An antibody Fv designed against the Phd_YefM antitoxin

The starting design was an antibody Fv that sat across a helix and the N-terminal segment of Phd_YefM, the antitoxin of a type II toxin-antitoxin system from Hydromonas duriensis. All structures and outcomes here were predicted computationally, and none was tested by experiment.

Target: MLTLTSSEAQNTFGSVIDRSQREIVSVTRRGRVATLVMSPQVLEDYVDGILAMQAERNGMLTAEESEAVLNKFRHA

Starting design: VH: QVQLVQSGAEVKKPGASVKVSCKASGYTFTSSYMHWVRQAPGQGLEWMGYINPDTGFAEYNQKFKDRVTMTRDTSTSTVYMELSSLRSEDTAVYYCAREKGFTSIIDYWGQGTLVTVSS VL: DVVMTQSPLSLPVTLGQPASISCRSSQSLVDFLGTNYLHWFQQRPGQSPRRLIYKASNRASGVPDRFSGSGSGTDFTLKISRVEAEDVGVYYCSQSHQLPFTFGGGTKVEIK

Structure prediction before any mutation:
């Protein structure tokens, strides 16, 4: 993801707002990430993605069952 | 299927301006940033900036910010880069390059537009 | 600005032999999720750049598996396992971790 120092973020705040409507922008202080900037929609998309990955891991299938499911789609 | 087709070569005198076009096809024009990158003869690549075709917002490399303007026309799926106060050092091939979505990853490049600045 | 340093500048290689290109950045290119925003482009003679590798190690679609990328943080490598005649050109590393985006100086691969 795009990463800016605090000074760069301040100097280019229009760019931070514009890009953060669609992705996370990372802001650093002293070389470490201090702040993430994102729109509510970007946050929702990431939360939805995490929940989907957890459902896939927790309730989906063993490795053998996963391979059987994948084989159904490989020939589609 | 993604294609970026640029306008033809230009010859300019120092102090003039040039406006290069890049027509996009094969994807949703407003869903991806468009970058401009130049390459002087025999040299490497230099990032000039990008435009969000959805909003028209542009961010420029500070080296060019006083001389470069990027615009777009959504009705023709075309972005433009205008470079003013041309110098001989501005002689280069100018590329438009698509960023896939808003991922910061450039994936497709235009064919390039040679701009020659000579007295 | 993040300075990208490639080596070697010129790389003559015998057909069928491996090639290795180094890229170093003046700052770390890893984000807080562990993703490296380091990419490789190939520019064949007279052509536009073409994406080869993105996020350090992912081959772009249509790129042969003889190309591989590795590395993390500030030290990255592009490898060609067996160089073919069509691999002649200039290879650039690039970073998109922060603005401005910057490129390495390029490595010219030639068949000797």
């Amino acid at each position: 993801m795009l990463t800016l120092t605090s000074s760069e973020a301040q100097n280019t705040f229009g760019s931070v707002i514009d890009r953060s409507q669609r992705e996370i922008v990372s802001v650093t202080r002293r070389g470490r990430v201090a702040t993430l900037v994102m729109s509510p929609q970007v946050l929702e998309d990431y939360v939805d993605g995490i929940l989907a990955m957890q459902a896939e891991r927790n309730g989906m299938l063993t490795a053998e069952e996963s391979e059987a499911v994948l084989n159904k789609f490989r020939h589609a | 299927q993604v294609q970026l087709v640029q306008s033809g070569a230009e010859v300019k005198k120092p102090g003039a301006s040039v406006k290069v076009s890049c027509k996009a096809s094969g994807y949703t024009f407003t869903s991806s940033y468009m970058h401009w990158v130049r390459q002087a003869p025999g040299q490497g690549l230099e990032w000039m900036g990008y435009i969000n075709p959805d909003t028209g917002f542009a961010e420029y490399n500070q080296k060019f910010k006083d001389r470069v303007t990027m615009t777009r026309d959504t009705s023709t799926s075309t972005v433009y880069m205008e470079l003013s106060s041309l110098r001989s050092e501005d002689t280069a091939v100018y590329y438009c390059a698509r960023e896939k979505g808003f991922t910061s990853i450039i994936d497709y490049w235009g064919q390039g537009t040679l701009v020659t600045v000579s007295s | 600005d993040v300075v990208m340093t490639q080596s070697p500048l010129s790389l003559p290689v015998t057909l069928g032999q491996p090639a290795s290109i180094s890229c170093r950045s003046s700052q770390s290119l890893v984000d807080f999720l562990g993703t490296n925003y380091l990419h490789w482009f190939q520019q064949r003679p007279g052509q536009s750049p073409r994406r080869l590798i993105y996020k350090a190690s992912n081959r772009a679609s249509g790129v042969p598996d003889r190309f591989s990328g590795s590395g993390s943080g500030t030290d990255f490598t592009l490898k060609i396992s067996r160089v073919e005649a069509e691999d002649v050109g200039v290879y650039y590393c690039s970073q998109s971790h922060q603005l401005p985006f910057t490129f390495g100086g390029g490595t010219k691969v030639e068949i000797k």

Binder residues carry H: for the heavy chain or L: for the light chain, and residues without a prefix belong to the target. Numbering is sequential along each chain.

The heavy chain covered the helix. H:Tyr33, H:Asn52 and H:Thr55 hydrogen-bonded to Asp18, H:Tyr50 bonded to Ser15, and H:Phe57 lay over Gly14, Ser15 and Asp18. Salt bridges joined H:Glu99 to Arg19 and H:Asp54 to Arg22. In the light chain, CDR-L1 gathered around Met1, while CDR-L3 ran alongside Leu2 and Thr3.

Trial 1 combined H:Y33R in CDR-H1 with H:F102V in CDR-H3 and came out behind the starting design in the prediction. H:Tyr33 had bonded to Asp18 and the Arg19 backbone, and H:Phe102 had rested against Arg22. The variant could not be placed reliably. An arginine may have been repelled by the target's own arginines, and valine offered less surface than the ring it replaced. The starting sequence remained the working design.

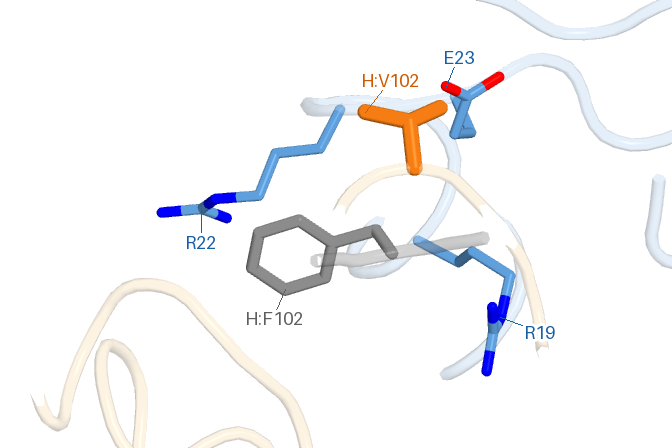
H:F102V overlaid on the earlier pose near Arg19, Arg22 and Glu23, with the old side chain gray, the new one orange and target residues blue. In every panel, a dashed line is a polar contact in that particular model; the description keeps to bonds found in a majority of the models.

Trial 2 made H:Y50D and H:F57A in CDR-H2 and was disfavored by the calculation. The edits removed the hydroxyl that bonded to Ser15 and the ring that covered the helix at Gly14, and no dependable pose emerged. A helical glycine leaves a flat patch that an aromatic ring can cover, and alanine was probably too small to do so.

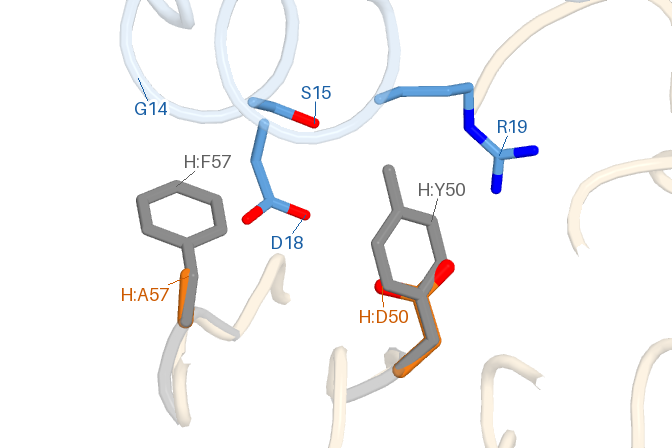
H:F57A and H:Y50D overlaid on the earlier pose, beside Gly14, Ser15, Asp18 and Arg19.

Trial 3 paired H:S104T in CDR-H3 with L:H97S in CDR-L3 and came out ahead in the prediction, becoming the working design. H:Thr104 only grazed Arg19, to which the serine had hydrogen-bonded. L:Ser97 gave up the histidine's side-chain contacts with Thr3 but kept the bond between their backbones. Elsewhere, H:Tyr50 gained a bond to Arg19 and L:Leu99 reached Thr12, while H:Glu59 stopped resting on Ser15. Since both edited residues lost contacts, the benefit may have come from how their neighbors settled.

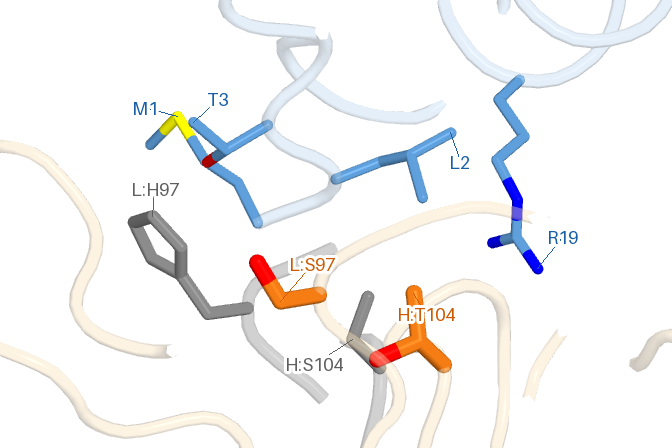
L:H97S and H:S104T with Met1, Leu2, Thr3 and Arg19.

Trial 4, H:T104N with L:D31Y, was strongly disfavored by the calculation. H:Thr104 had made little contact, but L:Asp31 in CDR-L1 had lain against Met1 and bonded to its backbone. The variant had no trustworthy pose. A bulky ring may have fitted poorly at the target's N-terminus, though the asparagine could also have contributed.

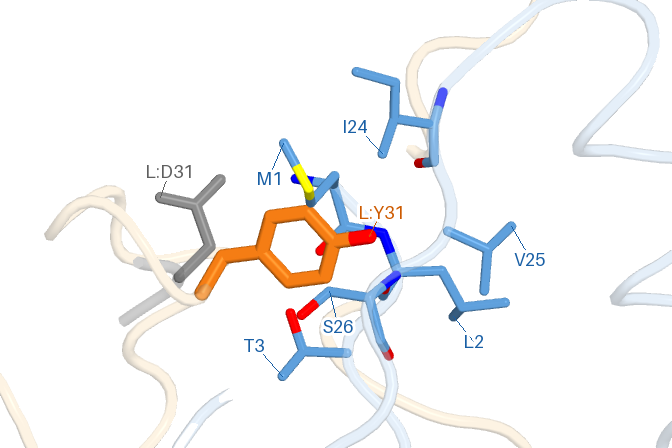
L:D31Y superimposed on the earlier pose, with Met1 to Thr3 and Ile24 to Ser26.

Trial 5 introduced L:S97G and L:F101L in CDR-L3 and came out behind in the prediction. Glycine preserved the backbone bond to Thr3. Leucine lost the phenylalanine's faint contacts with Leu2 and Arg19, and L:Leu99 left Thr12. A more flexible backbone and a smaller hydrophobic side chain may together have left the loop less well supported.

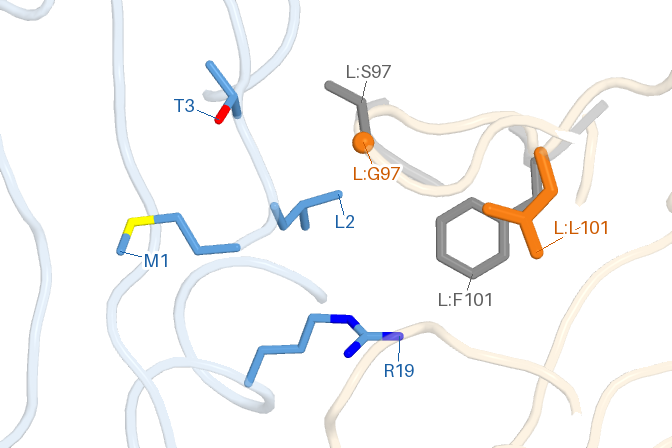
L:S97G and L:F101L near Met1, Leu2, Thr3 and Arg19.

In trial 6, H:T55D and L:S97Q were disfavored by the calculation. H:Thr55 had hydrogen-bonded to Asp18 and L:Ser97 had paired with the Thr3 backbone, but the variant's placement was too uncertain to show new contacts. Putting a carboxylate in place of a hydroxyl beside Asp18 plausibly turned a hydrogen bond into repulsion, although the glutamine's effect could not be separated out.

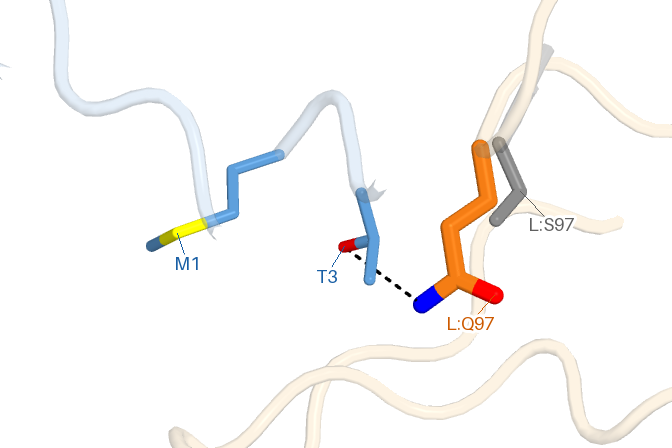
L:S97Q beside Met1 and Thr3.

Trial 7 brought together H:S32T, H:A58T, H:K100G and L:Y37D, and the calculation favored the set. The new threonines brushed Arg22 and Ser15, respectively, from positions that had lacked stable contacts. Glycine gave up the lysine's contact with Ala76, and L:Asp37 kept the bond to the Met1 backbone without the tyrosine's packing. The pose also shifted. The H:Ser31 backbone and H:Tyr33 engaged Arg22, and H:Thr55 settled against Asp18, while H:Tyr50 lost its bonds to Ser15 and Arg19 and the H:Phe102 backbone released Arg19. The gain may have reflected this new seating on the helix, and no single edit could be credited. All four entered the working design.

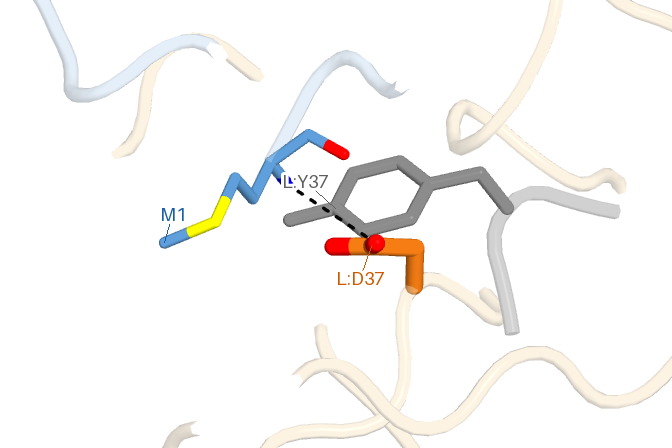
L:Y37D next to Met1.

Trial 8 combined H:N52T with the reversion L:D37Y and came out far behind in the prediction. Locally, little seemed lost: H:Thr52 still bonded to and lay against Asp18, and the tyrosine recovered its packing with Met1. However, H:Tyr33 lost its bonds to Asp18 and the Arg19 backbone, H:Thr55 packed less closely, and H:Glu99 came near the like-charged Glu23. These disturbances apparently outweighed a salt bridge gained between H:Asp54 and Arg22. An edited residue could thus keep its contacts while the network around it weakened.

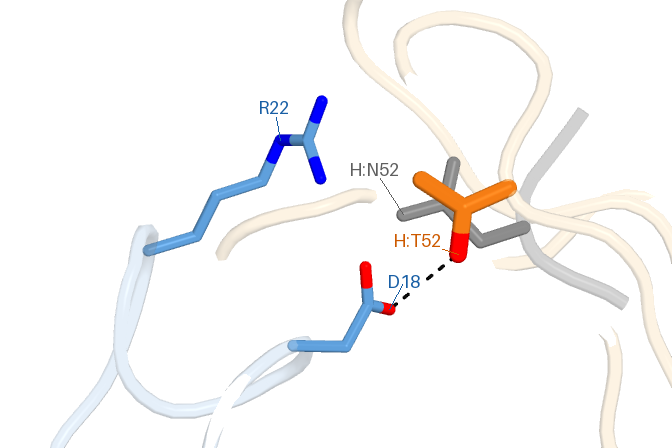
H:N52T with Asp18 and Arg22.

Trial 9 made H:T55E, H:F57M, L:D31L and L:F101K, which the calculation strongly disfavored. The original residues had touched both the helix, from Gly14 to Asp18, and the N-terminal Met1 and Leu2. No reliable pose was found. Likely liabilities included an acid beside Asp18, the loss of the flat ring over Gly14 and a charge against the hydrophobic Leu2.

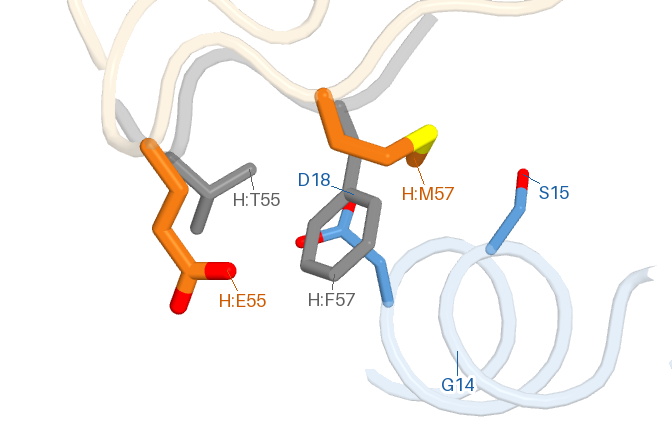
H:F57M and H:T55E overlaid on the earlier pose at Gly14, Ser15 and Asp18.

Trial 10, L:D31Y with L:L33I in CDR-L1, came out behind in the prediction. The tyrosine kept the aspartate's packing with Met1 and added a bond to its backbone, and L:Phe32 reached Val33. Isoleucine held Met1 but lost the leucine's contact with Tyr46, perhaps because it branches closer to the backbone. H:Phe57 also lost Ser15. The added contacts apparently did not compensate.

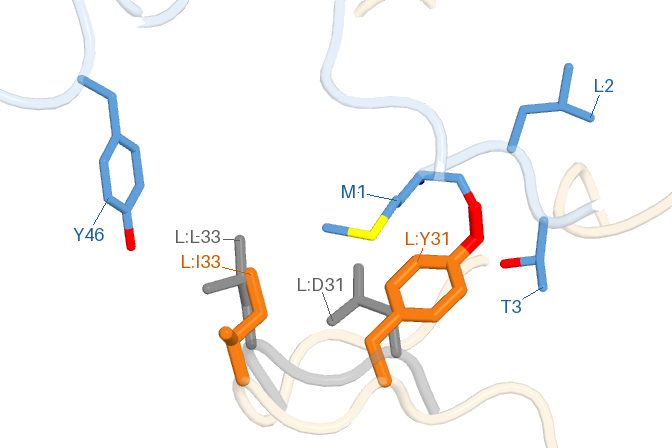
L:D31Y and L:L33I with Met1, Leu2, Thr3 and Tyr46.

Trial 11 placed H:N52Q and H:E59L in CDR-H2 and came out about level in the prediction. The longer glutamine still touched Asp18 but no longer hydrogen-bonded to it. Leucine exchanged the glutamate's contacts with Ser15 for packing against Thr12. Meanwhile, the H:Thr58 backbone bonded to Ser15 and L:Leu99 met Glu8. Gains and losses seemed to cancel, and neither edit was kept.

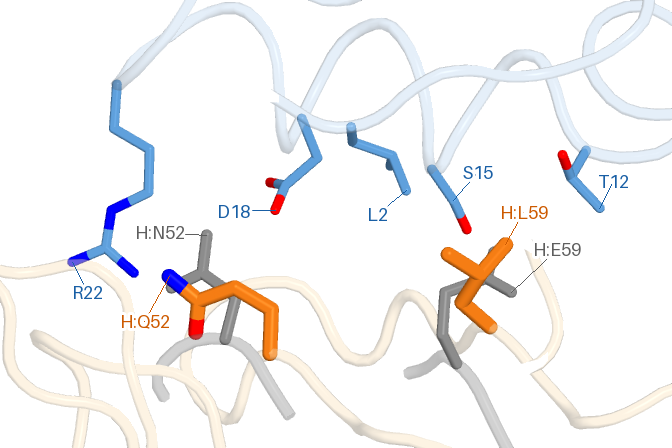
H:E59L and H:N52Q with Leu2, Thr12, Ser15, Asp18 and Arg22.

Trial 12 paired H:T30S in CDR-H1 with L:D31Y and was disfavored by the calculation. Neither H:Thr30 nor its replacement made lasting contact with the target, and L:Tyr31 lay against Met1 as the aspartate had. The contacts did not explain the result, though the tyrosine's place in the interface made it the likelier cause.

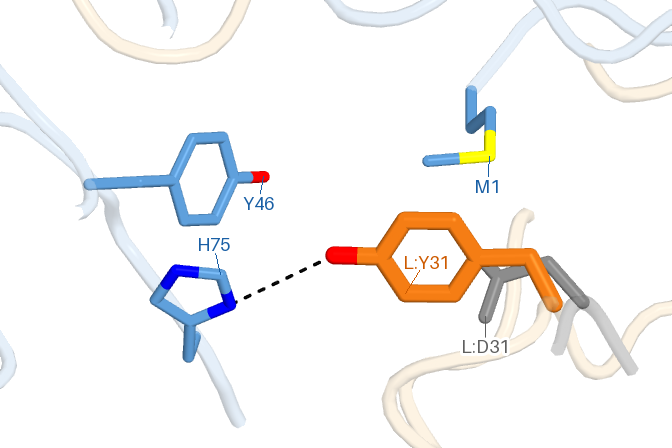
L:D31Y with Met1, Tyr46 and His75.

In trial 13, H:Y50R, H:E99D, L:D37Q and L:L99M together fell far behind in the prediction. H:Tyr50 had rested on Arg19 and H:Glu99 had paired with its charge, while L:Asp37 had bonded to the Met1 backbone and L:Leu99 had nestled against Leu2 and Leu4. The variant could not be positioned with confidence. One plausible cost lay at Arg19, which would have faced a new positive charge and an acid with shorter reach.

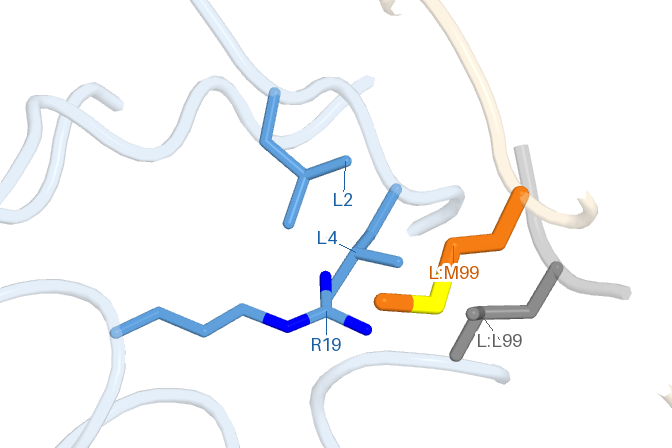
L:L99M near Leu2, Leu4 and Arg19.

Trial 14 made H:F102L and L:F32Y, and the calculation showed no clear preference. H:Phe102, by then lying against Arg74 and His75, gave way to a leucine touching His75 and Ala76. L:Tyr32 kept Leu36 and traded Met1 for Val33. Both sites seemed able to accept another sizable side chain, but the working design stayed unchanged.

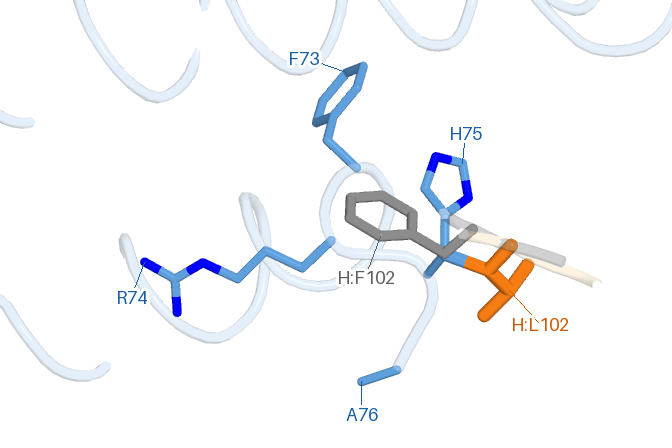
H:F102L beside Phe73, Arg74, His75 and Ala76.

Trial 15 combined H:E59T in CDR-H2 with L:Q98Y in CDR-L3 and was favored by the calculation. Threonine only skimmed Ser15, where the glutamate had bonded and packed, but the H:Thr58 backbone took up a bond to that serine. L:Tyr98 lay against Thr3, which the glutamine had hardly reached. The broader ring, the backbone bond or both may have helped, and both edits were carried forward.

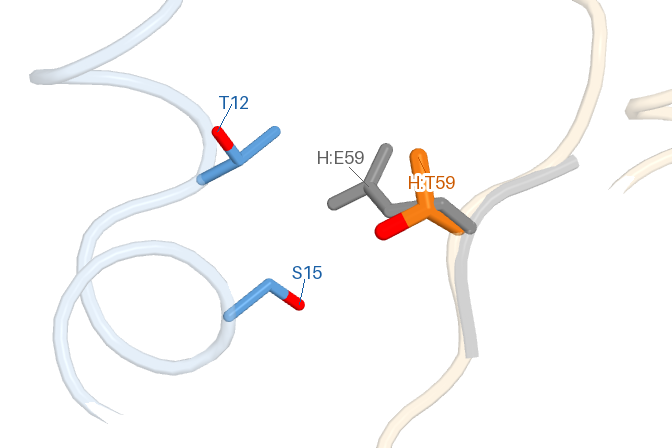
H:E59T with Thr12 and Ser15.

Trial 16, H:T103Y in CDR-H3 with L:D31Y, came out far behind in the prediction. L:Tyr31 touched Thr3 as well as Met1, but H:Tyr103 lost the threonine's contact with His75. H:Phe102 also left His75, and the H:Gly100 backbone lost its bond to Arg22. This pattern suggested that the larger side chain had displaced CDR-H3, although the light-chain edit may have shared the cost.

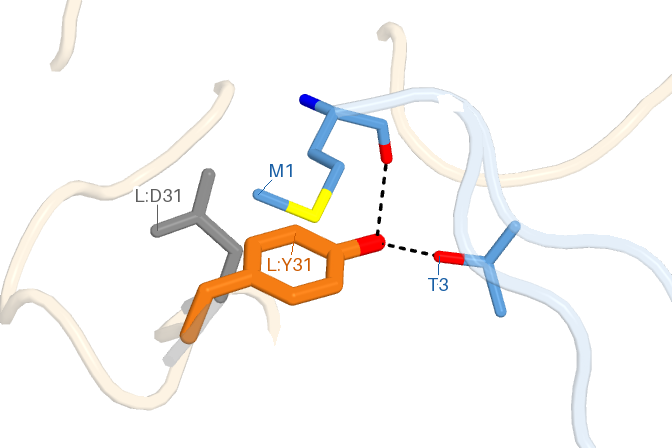
L:D31Y beside Met1 and Thr3.

The working design from trial 15 was the best overall. It carried H:S32T, H:A58T, H:E59T, H:K100G, H:S104T, L:Y37D, L:H97S and L:Q98Y. It came out far ahead of the start in the prediction, and its interface was modelled with moderate confidence.

Final design: VH: QVQLVQSGAEVKKPGASVKVSCKASGYTFTSTYMHWVRQAPGQGLEWMGYINPDTGFTTYNQKFKDRVTMTRDTSTSTVYMELSSLRSEDTAVYYCAREGGFTTIIDYWGQGTLVTVSS VL: DVVMTQSPLSLPVTLGQPASISCRSSQSLVDFLGTNDLHWFQQRPGQSPRRLIYKASNRASGVPDRFSGSGSGTDFTLKISRVEAEDVGVYYCSQSSYLPFTFGGGTKVEIK

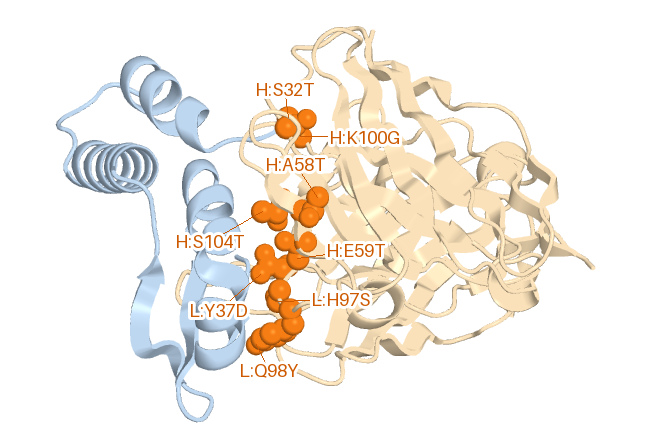
The whole final complex, with the target pale blue, the binder pale orange and side chains that differ from the start as orange spheres.

On the target's helix, the predictions favored neutral hydrogen-bond donors around Asp18, supplied by H:Tyr33, H:Asn52 and H:Thr55. They also favored aromatic cover from H:Phe57 over Gly14 and from H:Tyr33 and H:Tyr50 against Arg19, with the acidic H:Glu99 reaching both Arg19 and Arg22. At the N-terminus, the preferred design surrounded Met1 with the small, polar L:Asp31 and L:Asp37 and the hydrophobic L:Phe32 and L:Leu33. It met Leu2 with the nonpolar L:Leu99 and L:Phe101, and held Thr3 through the L:Ser97 backbone and the L:Tyr98 ring. H:Phe102 and the compact H:Thr103 added contact at His75, where leucine appeared an acceptable substitute for the phenylalanine.

The predictions went against variants that put an acid in place of H:Thr55, arginine in place of H:Tyr33 or H:Tyr50, or a nonaromatic residue in place of H:Phe57 or L:Phe101, and against every variant containing L:D31Y. Because edits always came in groups, these preferences were inferred from combinations. Taken together, they favored preserving the hydrogen bonds around Asp18 and the hydrophobic cover of the N-terminus, while keeping like charges away from the helix.